Engineer: The target is acyl carrier protein from Bacillaceae, with this sequence: MNRLEIEKKLQIAISNCLNVNIDFNQIGKEDNLFSLGLDSVQGIKLLVVIEEQFDIEFYDDEYSLENFKSIGSIINLIQSHVSSATPEI

The starting minibinder is: SEEEEELELGKEKLLKLLVVIFKLQRIARKYAKSGDPEDEEISKKIREVIRNLLAIADKLIKYLDEDEVEEVVIEFIERKARKKKRKR

Co-folded model of the target and the binder:
Amino acid sequence: MNRLEIEKKLQIAISNCLNVNIDFNQIGKEDNLFSLGLDSVQGIKLLVVIEEQFDIEFYDDEYSLENFKSIGSIINLIQSHVSSATPEI
Amino acid sequence: SEEEEELELGKEKLLKLLVVIFKLQRIARKYAKSGDPEDEEISKKIREVIRNLLAIADKLIKYLDEDEVEEVVIEFIERKARKKKRKR
Repeated sequence: MNRLEIEKKLQIAISNCLNVNIDFNQIGKEDNLFSLGLDSVQGIKLLVVIEEQFDIEFYDDEYSLENFKSIGSIINLIQSHVSSATPEI
Repeated sequence: SEEEEELELGKEKLLKLLVVIFKLQRIARKYAKSGDPEDEEISKKIREVIRNLLAIADKLIKYLDEDEVEEVVIEFIERKARKKKRKR
């Protein structure tokens, strides 16, 4: 699974599990999601959905608000855990 | 005192709920990886329970302000970091 596929799947997960409207065309990957209306519990809900959708398990020390504050940070974590048999560029 | 315990009760309930949610997530993932259709059914049922518990968490946070909710989430994260001795 490549980074673009991860990003699109993540955007769908954020839209589906959070009660805020986020225009992903208007935000950068390093923008703070908490400034866009994501609270800490919504972040936990997102982690639950991400682990389910990507079939991964984050390490306990990766559960931090710093790691989940932006789309870029989340994509980086997902990429480090994806063990898909189809490696790509 | 008991008054202090009561003031902390909302935060304690949310913390315990988050712990249960993630434990169930691990169980649901284990069943989903089995490849057995019966186990996949169990996994789907557990994920429904998780969604319901997340909805309860949303209701609990209405009785806490954002700082108190953040304190609970930080405490949850710190507990997980202290228990990460399986690997690494």

Analyst: All structures, and the effect of each sequence change on binding, are inferred from computation rather than measured.

Engineer: The first round makes R26L and D58H in the binder. R26, on helix 1, forms salt bridges with target E51 and E57 and a hydrogen bond to target Y63. D58, on helix 2, pairs with target K45. Is the result a worse binder than the start?

Analyst: Yes, it is predicted to bind worse, with no reliable placement on the target. Both mutations remove complementary charges, a plausible cause. The start remains the running best.

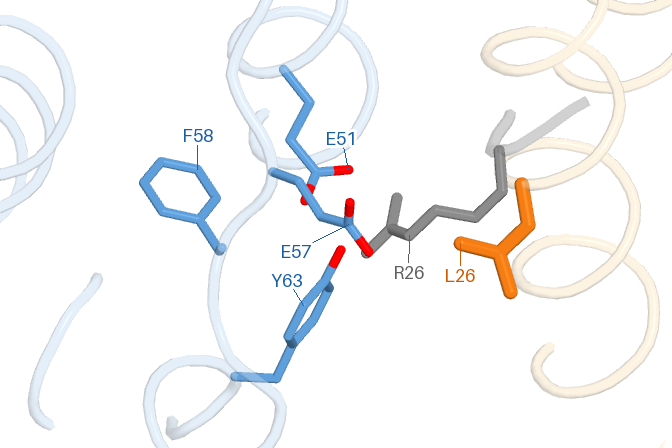
Binder R26L near target E51, E57, F58 and Y63, with the old side chain gray, the new one orange and target residues blue. Throughout, dashed lines are the polar contacts of just the one model drawn; the text counts only contacts that most of the models share.

Engineer: Binder L14, on helix 1, grazes target V41, and L54, on helix 2, rests against target K45. Predict the consequence of L14Q with L54M for target engagement.

Analyst: Probably weaker engagement, so neither is kept. The new contacts are uncertain. Polar glutamine may suit the valine poorly, or flexible methionine may pack less firmly.

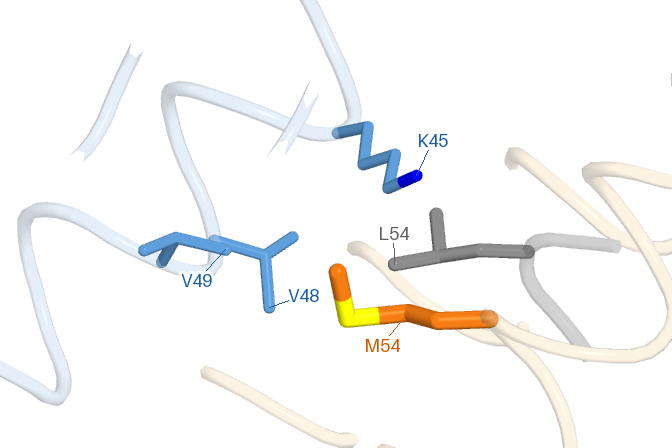
Binder L54M beside target K45, V48 and V49.

Engineer: On binder helix 3, I74 just reaches target L65, while K80 lies against target Y63 and forms a salt bridge with D60. Rate I74R with K80E: helps, hurts, or neutral?

Analyst: Hurts, by prediction, and both are dropped. No dependable pose emerges, but glutamate would likely repel target D60. Arginine beside a leucine could also contribute.

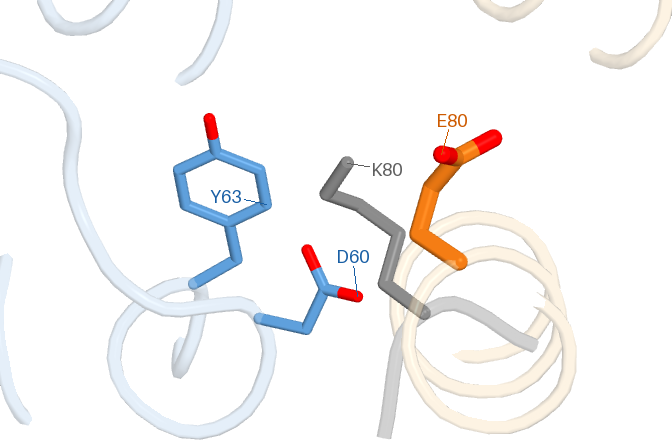
Binder K80E beside target D60 and Y63.

Engineer: On the same helix, V69 touches target V41, and V73 touches target S40 and I44. What's the verdict on V69I with V73P?

Analyst: Unfavorable, with weaker predicted binding, so the running best stands. The bound arrangement is unclear. Proline lacks the backbone NH that a helix uses for hydrogen bonding, making it the likelier culprit, though the bulkier isoleucine isn't tested alone.

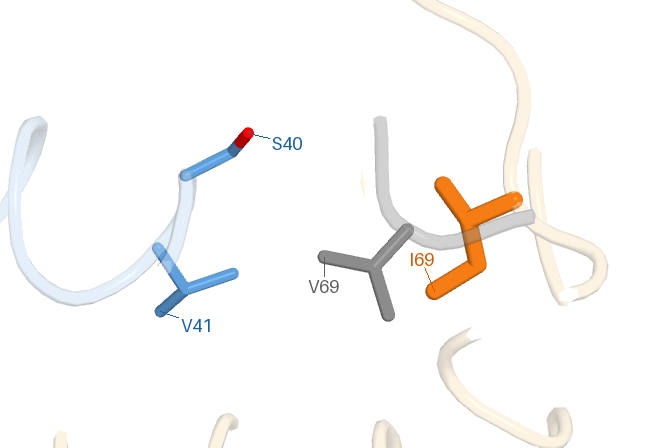
Binder V69I, laid onto the earlier design's pose, near target S40 and V41.

Engineer: What's the binding verdict on R26K alone? This is the binder arginine that reaches target E51, E57 and Y63.

Analyst: Unfavorable: weaker binding is expected, and arginine stays. The variant can't be placed with confidence. Since lysine is also positive, charge alone seems insufficient. Arginine's longer reach and broad, hydrogen-bonding tip may let it hold several partners at once.

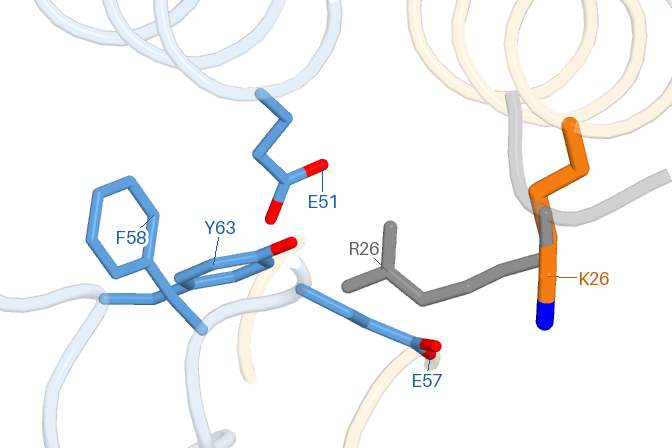
Binder R26K near target E51, E57, F58 and Y63.

Engineer: Binder F76, on helix 3, leans on target I44. Is the design a worse binder after F76M than the running best is?

Analyst: Yes, modelled binding is worse, so phenylalanine remains. Methionine's contacts are unresolved, but it is hydrophobic too, which suggests that the ring's size and rigid shape matter here.

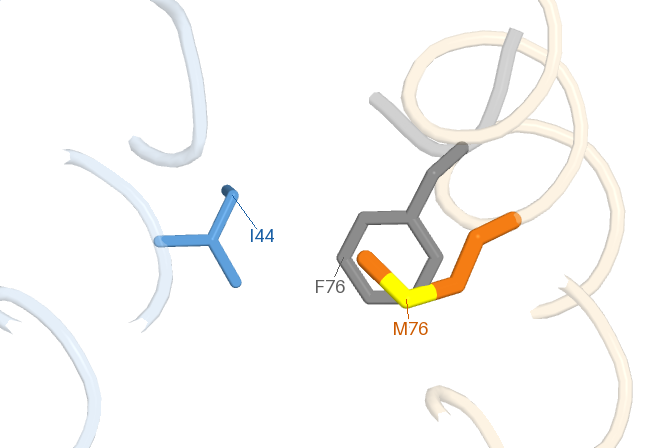
Binder F76M beside target I44.

Engineer: Binder Q25, on helix 1, touches target V48 and hydrogen bonds to its backbone, while F76 meets target I44. Predict the consequence of Q25N with F76Y.

Analyst: Probably weaker engagement, and the pair is discarded. Without a trustworthy pose, the reasons are tentative: asparagine may be too short for that hydrogen bond, or tyrosine may put a hydroxyl in nonpolar surroundings.

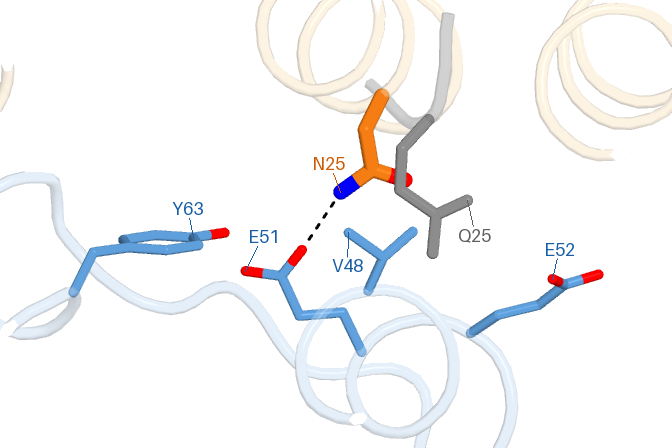
Binder Q25N near target V48, E51, E52 and Y63.

Engineer: Binder D58 pairs with target K45, and I77, on helix 3, sits against target Y63, S64 and L65. Does D58G with I77V help, hurt, or make no difference?

Analyst: It hurts predicted binding, and neither carries forward. The binder's position is uncertain. Glycine gives up the salt bridge and may loosen helix 2, while valine offers less packing surface.

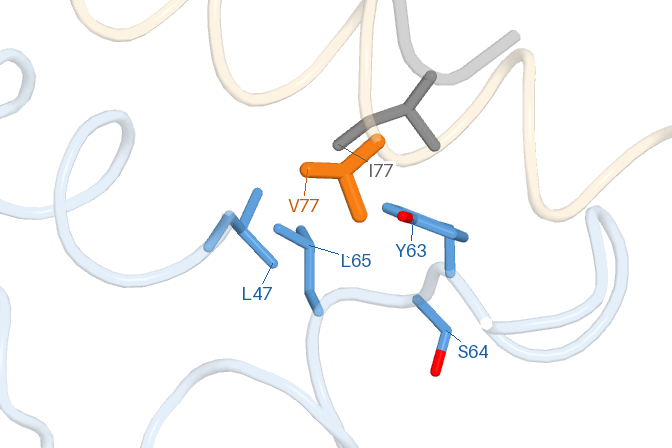
Binder I77V near target L47, Y63, S64 and L65.

Engineer: Binder I21, on helix 1, brushes target V48, and E70, on helix 3, lightly touches target S40. What's the verdict on I21A with E70M?

Analyst: Unfavorable, with weaker computed binding, so the start still leads. There is no convincing pose, and such faint original contacts don't explain the loss.

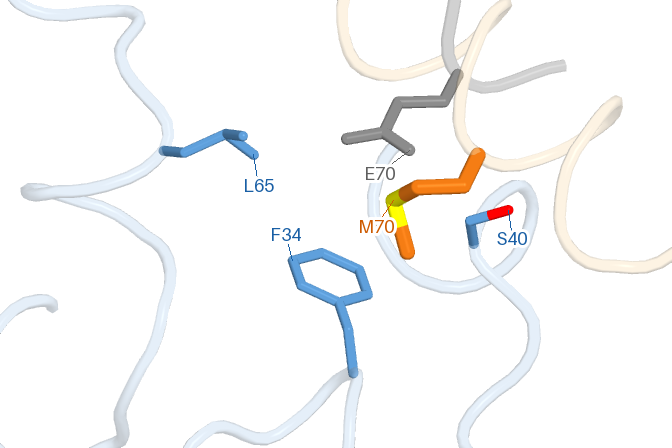
Binder E70M near target F34, S40 and L65.

Engineer: Binder F22, on helix 1, nestles among target I44, L47, V48 and Y63. I61, on helix 2, touches target V41. What's the binding verdict on F22D with I61L?

Analyst: Unfavorable: predicted binding weakens, and both are rejected. The new contacts can't be assigned. Swapping a large ring for a small charged group in a hydrophobic patch is probably costly, although I61L may share the blame.

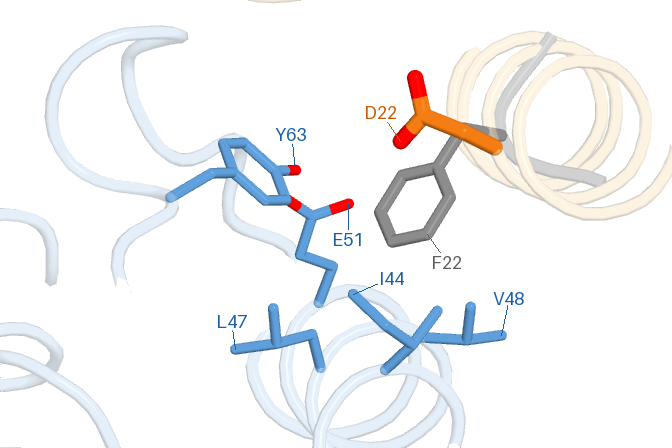
Binder F22D, laid onto the earlier design's pose, among target I44, L47, V48, E51 and Y63.

Engineer: Binder R29, on helix 1, forms salt bridges with target D55 and E57, touches I56, and hydrogen bonds to the target backbone at D55 and I56. Does R29I make a worse binder than the running best?

Analyst: No, it is predicted to bind better and becomes the running best. I29 lies against target E51 and E57, while binder F22 loses contact with target V48. Exposed salt bridges compete with water and can be worth little, so a compact side chain against the glutamates' carbon stems may serve better.

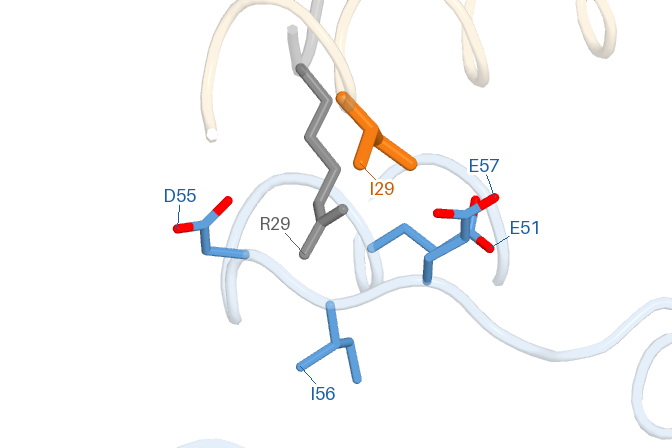
Binder R29I near target E51, D55, I56 and E57.

Engineer: In that design, binder R47, on helix 2, rests on target E52. Predict the consequence of R47Y for target engagement.

Analyst: Probably much weaker engagement, so arginine is retained. The variant has no clear docking position. A stiff, neutral ring may be a poor substitute for a flexible, positive side chain beside the target's glutamate.

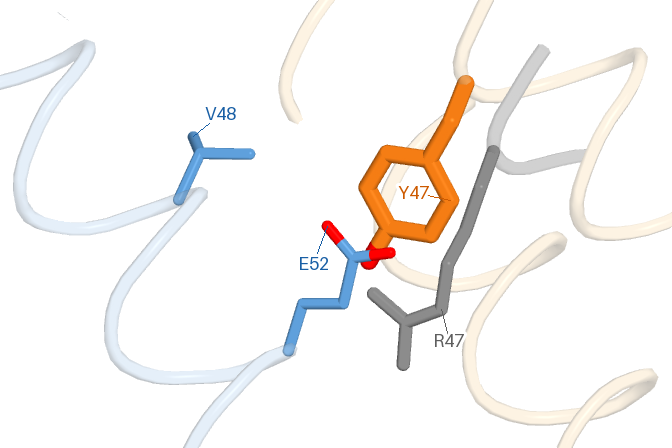
Binder R47Y beside target V48 and E52.

Engineer: Binder D58 still pairs with target K45, and F76 still meets target I44. Rate D58G with F76L: helps, hurts, or neutral?

Analyst: Hurts badly in the prediction, and neither is adopted. The geometry is unresolved. Losing the ring fits the earlier F76M result, but glycine in helix 2 could contribute as well.

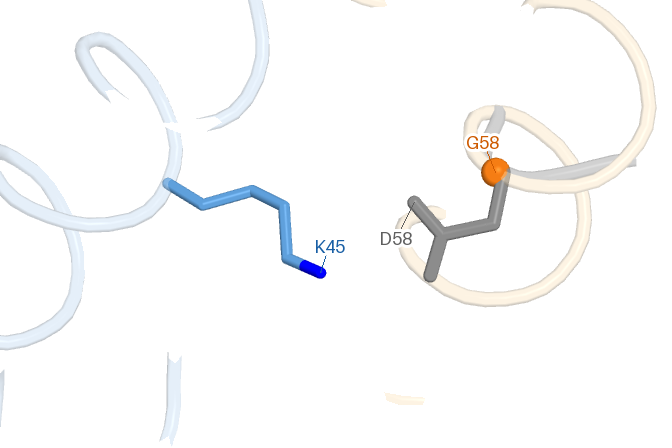
Binder D58G, laid onto the earlier design's pose, near target K45.

Engineer: What's the verdict on R47M with I61L? Binder R47 contacts target E52, and I61 contacts target V41.

Analyst: Strongly unfavorable, with far weaker predicted binding, so the running best holds. No reliable complex emerges. Methionine is flexible but, like tyrosine, uncharged, which hints that position 47 needs its positive charge. I61L's share remains unknown.

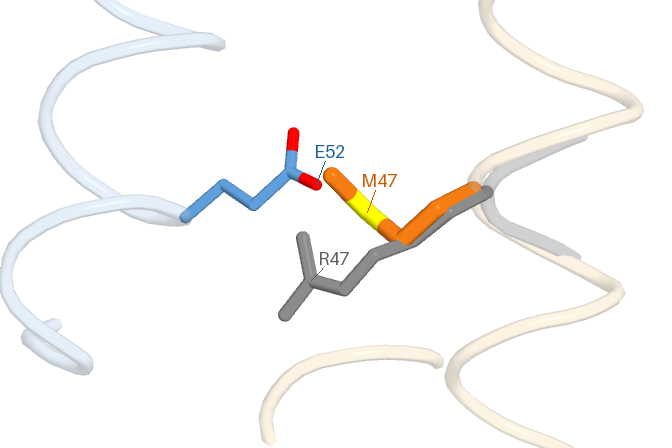
Binder R47M, laid onto the earlier design's pose, near target E52.

Engineer: Binder L54 lies against target K45, and I77 now rests on target L65. What's the binding verdict on L54F with I77S?

Analyst: Favorable: stronger binding is predicted, and both enter the running best. F54 spreads across target V41, I44, K45 and V48. S77 hydrogen bonds to the backbone of target Y63 and touches S64. Binder F76 also gains target Y63, while binder D58 loses its salt bridge to target K45, so that bridge appears dispensable here. Broader hydrophobic coverage, the new hydrogen bond, or both could explain the gain.

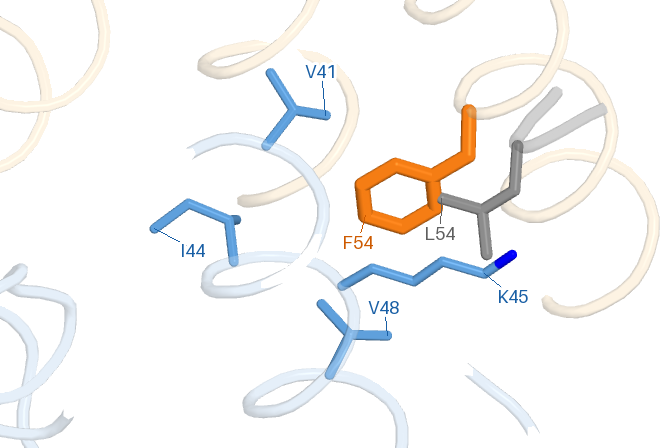
Binder L54F beside target V41, I44, K45 and V48.

Engineer: On binder helix 1, F22 now touches target D60 and Y63, and K33 forms a salt bridge with target E57. Is the design a worse binder after F22H and K33R than the running best is?

Analyst: No, it is expected to bind about the same, and the pair isn't kept. H22 hydrogen bonds to target D60 and stays against Y63. R33 pairs with target D55 and E57 and hydrogen bonds to the D55 backbone. The added polar contacts may only repay the cost of displacing water, or the mutations may offset each other.

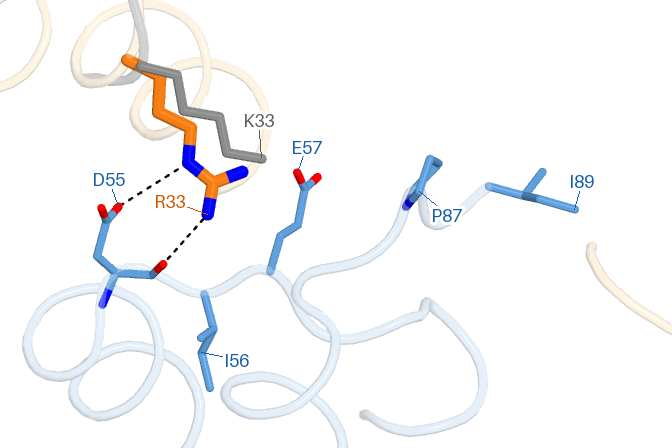
Binder K33R near target D55, I56 and E57.

Engineer: Binder G10, on helix 1, has no consistent target contact, and K80 now touches target D60 without a salt bridge. Predict the consequence of G10L with K80I.

Analyst: Probably stronger engagement, and both carry forward. L10 also lacks a steady partner, I80 stays against target D60, and binder A81 gains contact with target D61. Leucine may stabilize helix 1 better than glycine, or isoleucine may help seat the end of helix 3. This round can't separate the two.

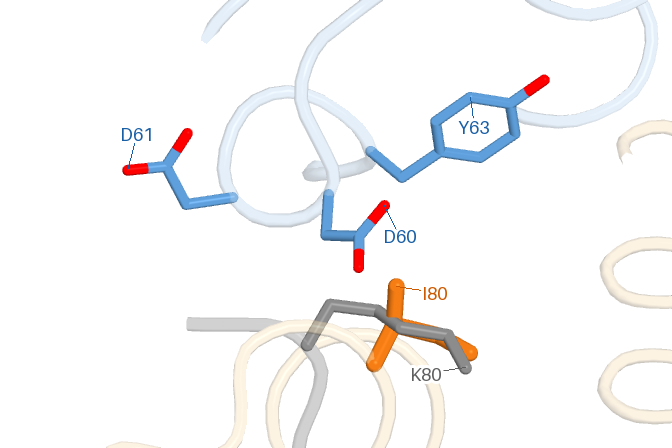
Binder K80I near target D60, D61 and Y63.

Engineer: Neither binder R51, on helix 2, nor K84, in the loop after helix 3, holds a steady contact with the target at this point. Rate R51M with K84S: helps, hurts, or neutral?

Analyst: Helps, as modelled, giving a new running best. M51 skims target K45, V48 and V49, and S84 settles against target D60. Methionine may suit those valines and avoid a positive charge near the lysine, while small serine may fit more closely. The contacts are modest and only partly explain the gain.

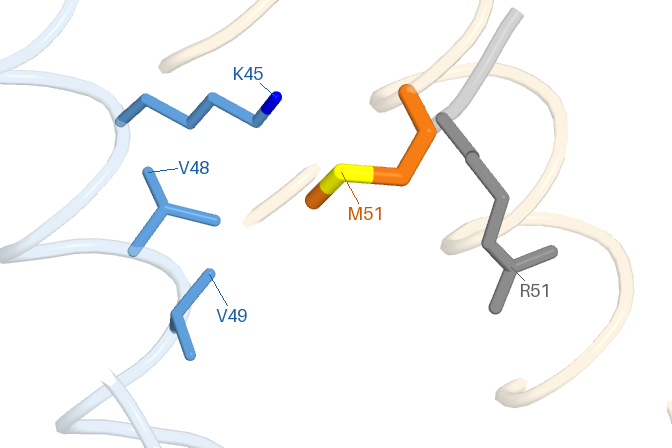
Binder R51M near target K45, V48 and V49.

Engineer: Which design is best overall?

Analyst: The one carrying G10L, R29I, R51M, L54F, I77S, K80I and K84S. It is predicted to bind far better than the start, with a confidently modelled interface. Its sequence is: SEEEEELELLKEKLLKLLVVIFKLQRIAIKYAKSGDPEDEEISKKIREVIMNLFAIADKLIKYLDEDEVEEVVIEFSERIARKSKRKR

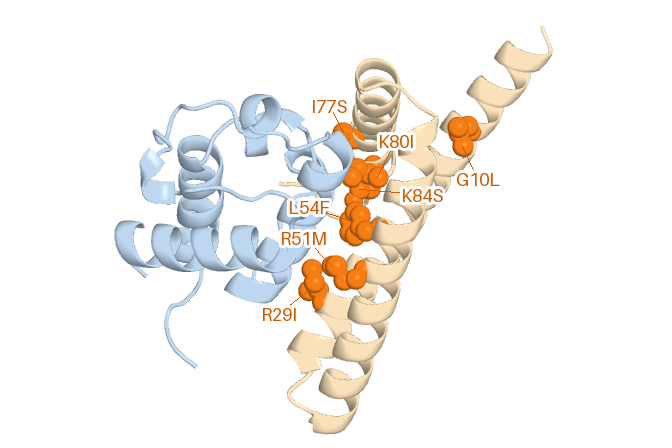
The whole final complex, with the target pale blue, the binder pale orange and side chains that differ from the start as orange spheres.

Engineer: What does this target want from a binder?

Analyst: The predictions favor hydrophobic cover over target V41, I44 and V48, extending to Y63 and L65. Binder F54, F76 and F22 supply aromatic rings, supported by L14 and V73. Alongside them, binder Q25 and S77 provide hydrogen bonds to the target backbone at V48 and Y63.

For the target's acidic residues, the predictions favor arginine at binder position 26, which ends up pairing with target E51, E57 and D60, and at position 47, beside target E52. Binder K33 adds a salt bridge to target E57. Yet not every acid needs a positive partner: isoleucine is preferred at binder position 29, and uncharged M51, I80 and S84 all replace positive residues in improved designs, though each arrives with another mutation.

The predictions argue against replacing binder R26, even with lysine, making position 47 neutral, or removing the ring at 76. More tentatively, since the evidence comes from paired mutations, they disfavor acids at binder positions 22 and 80, and proline or glycine within the contacting helices.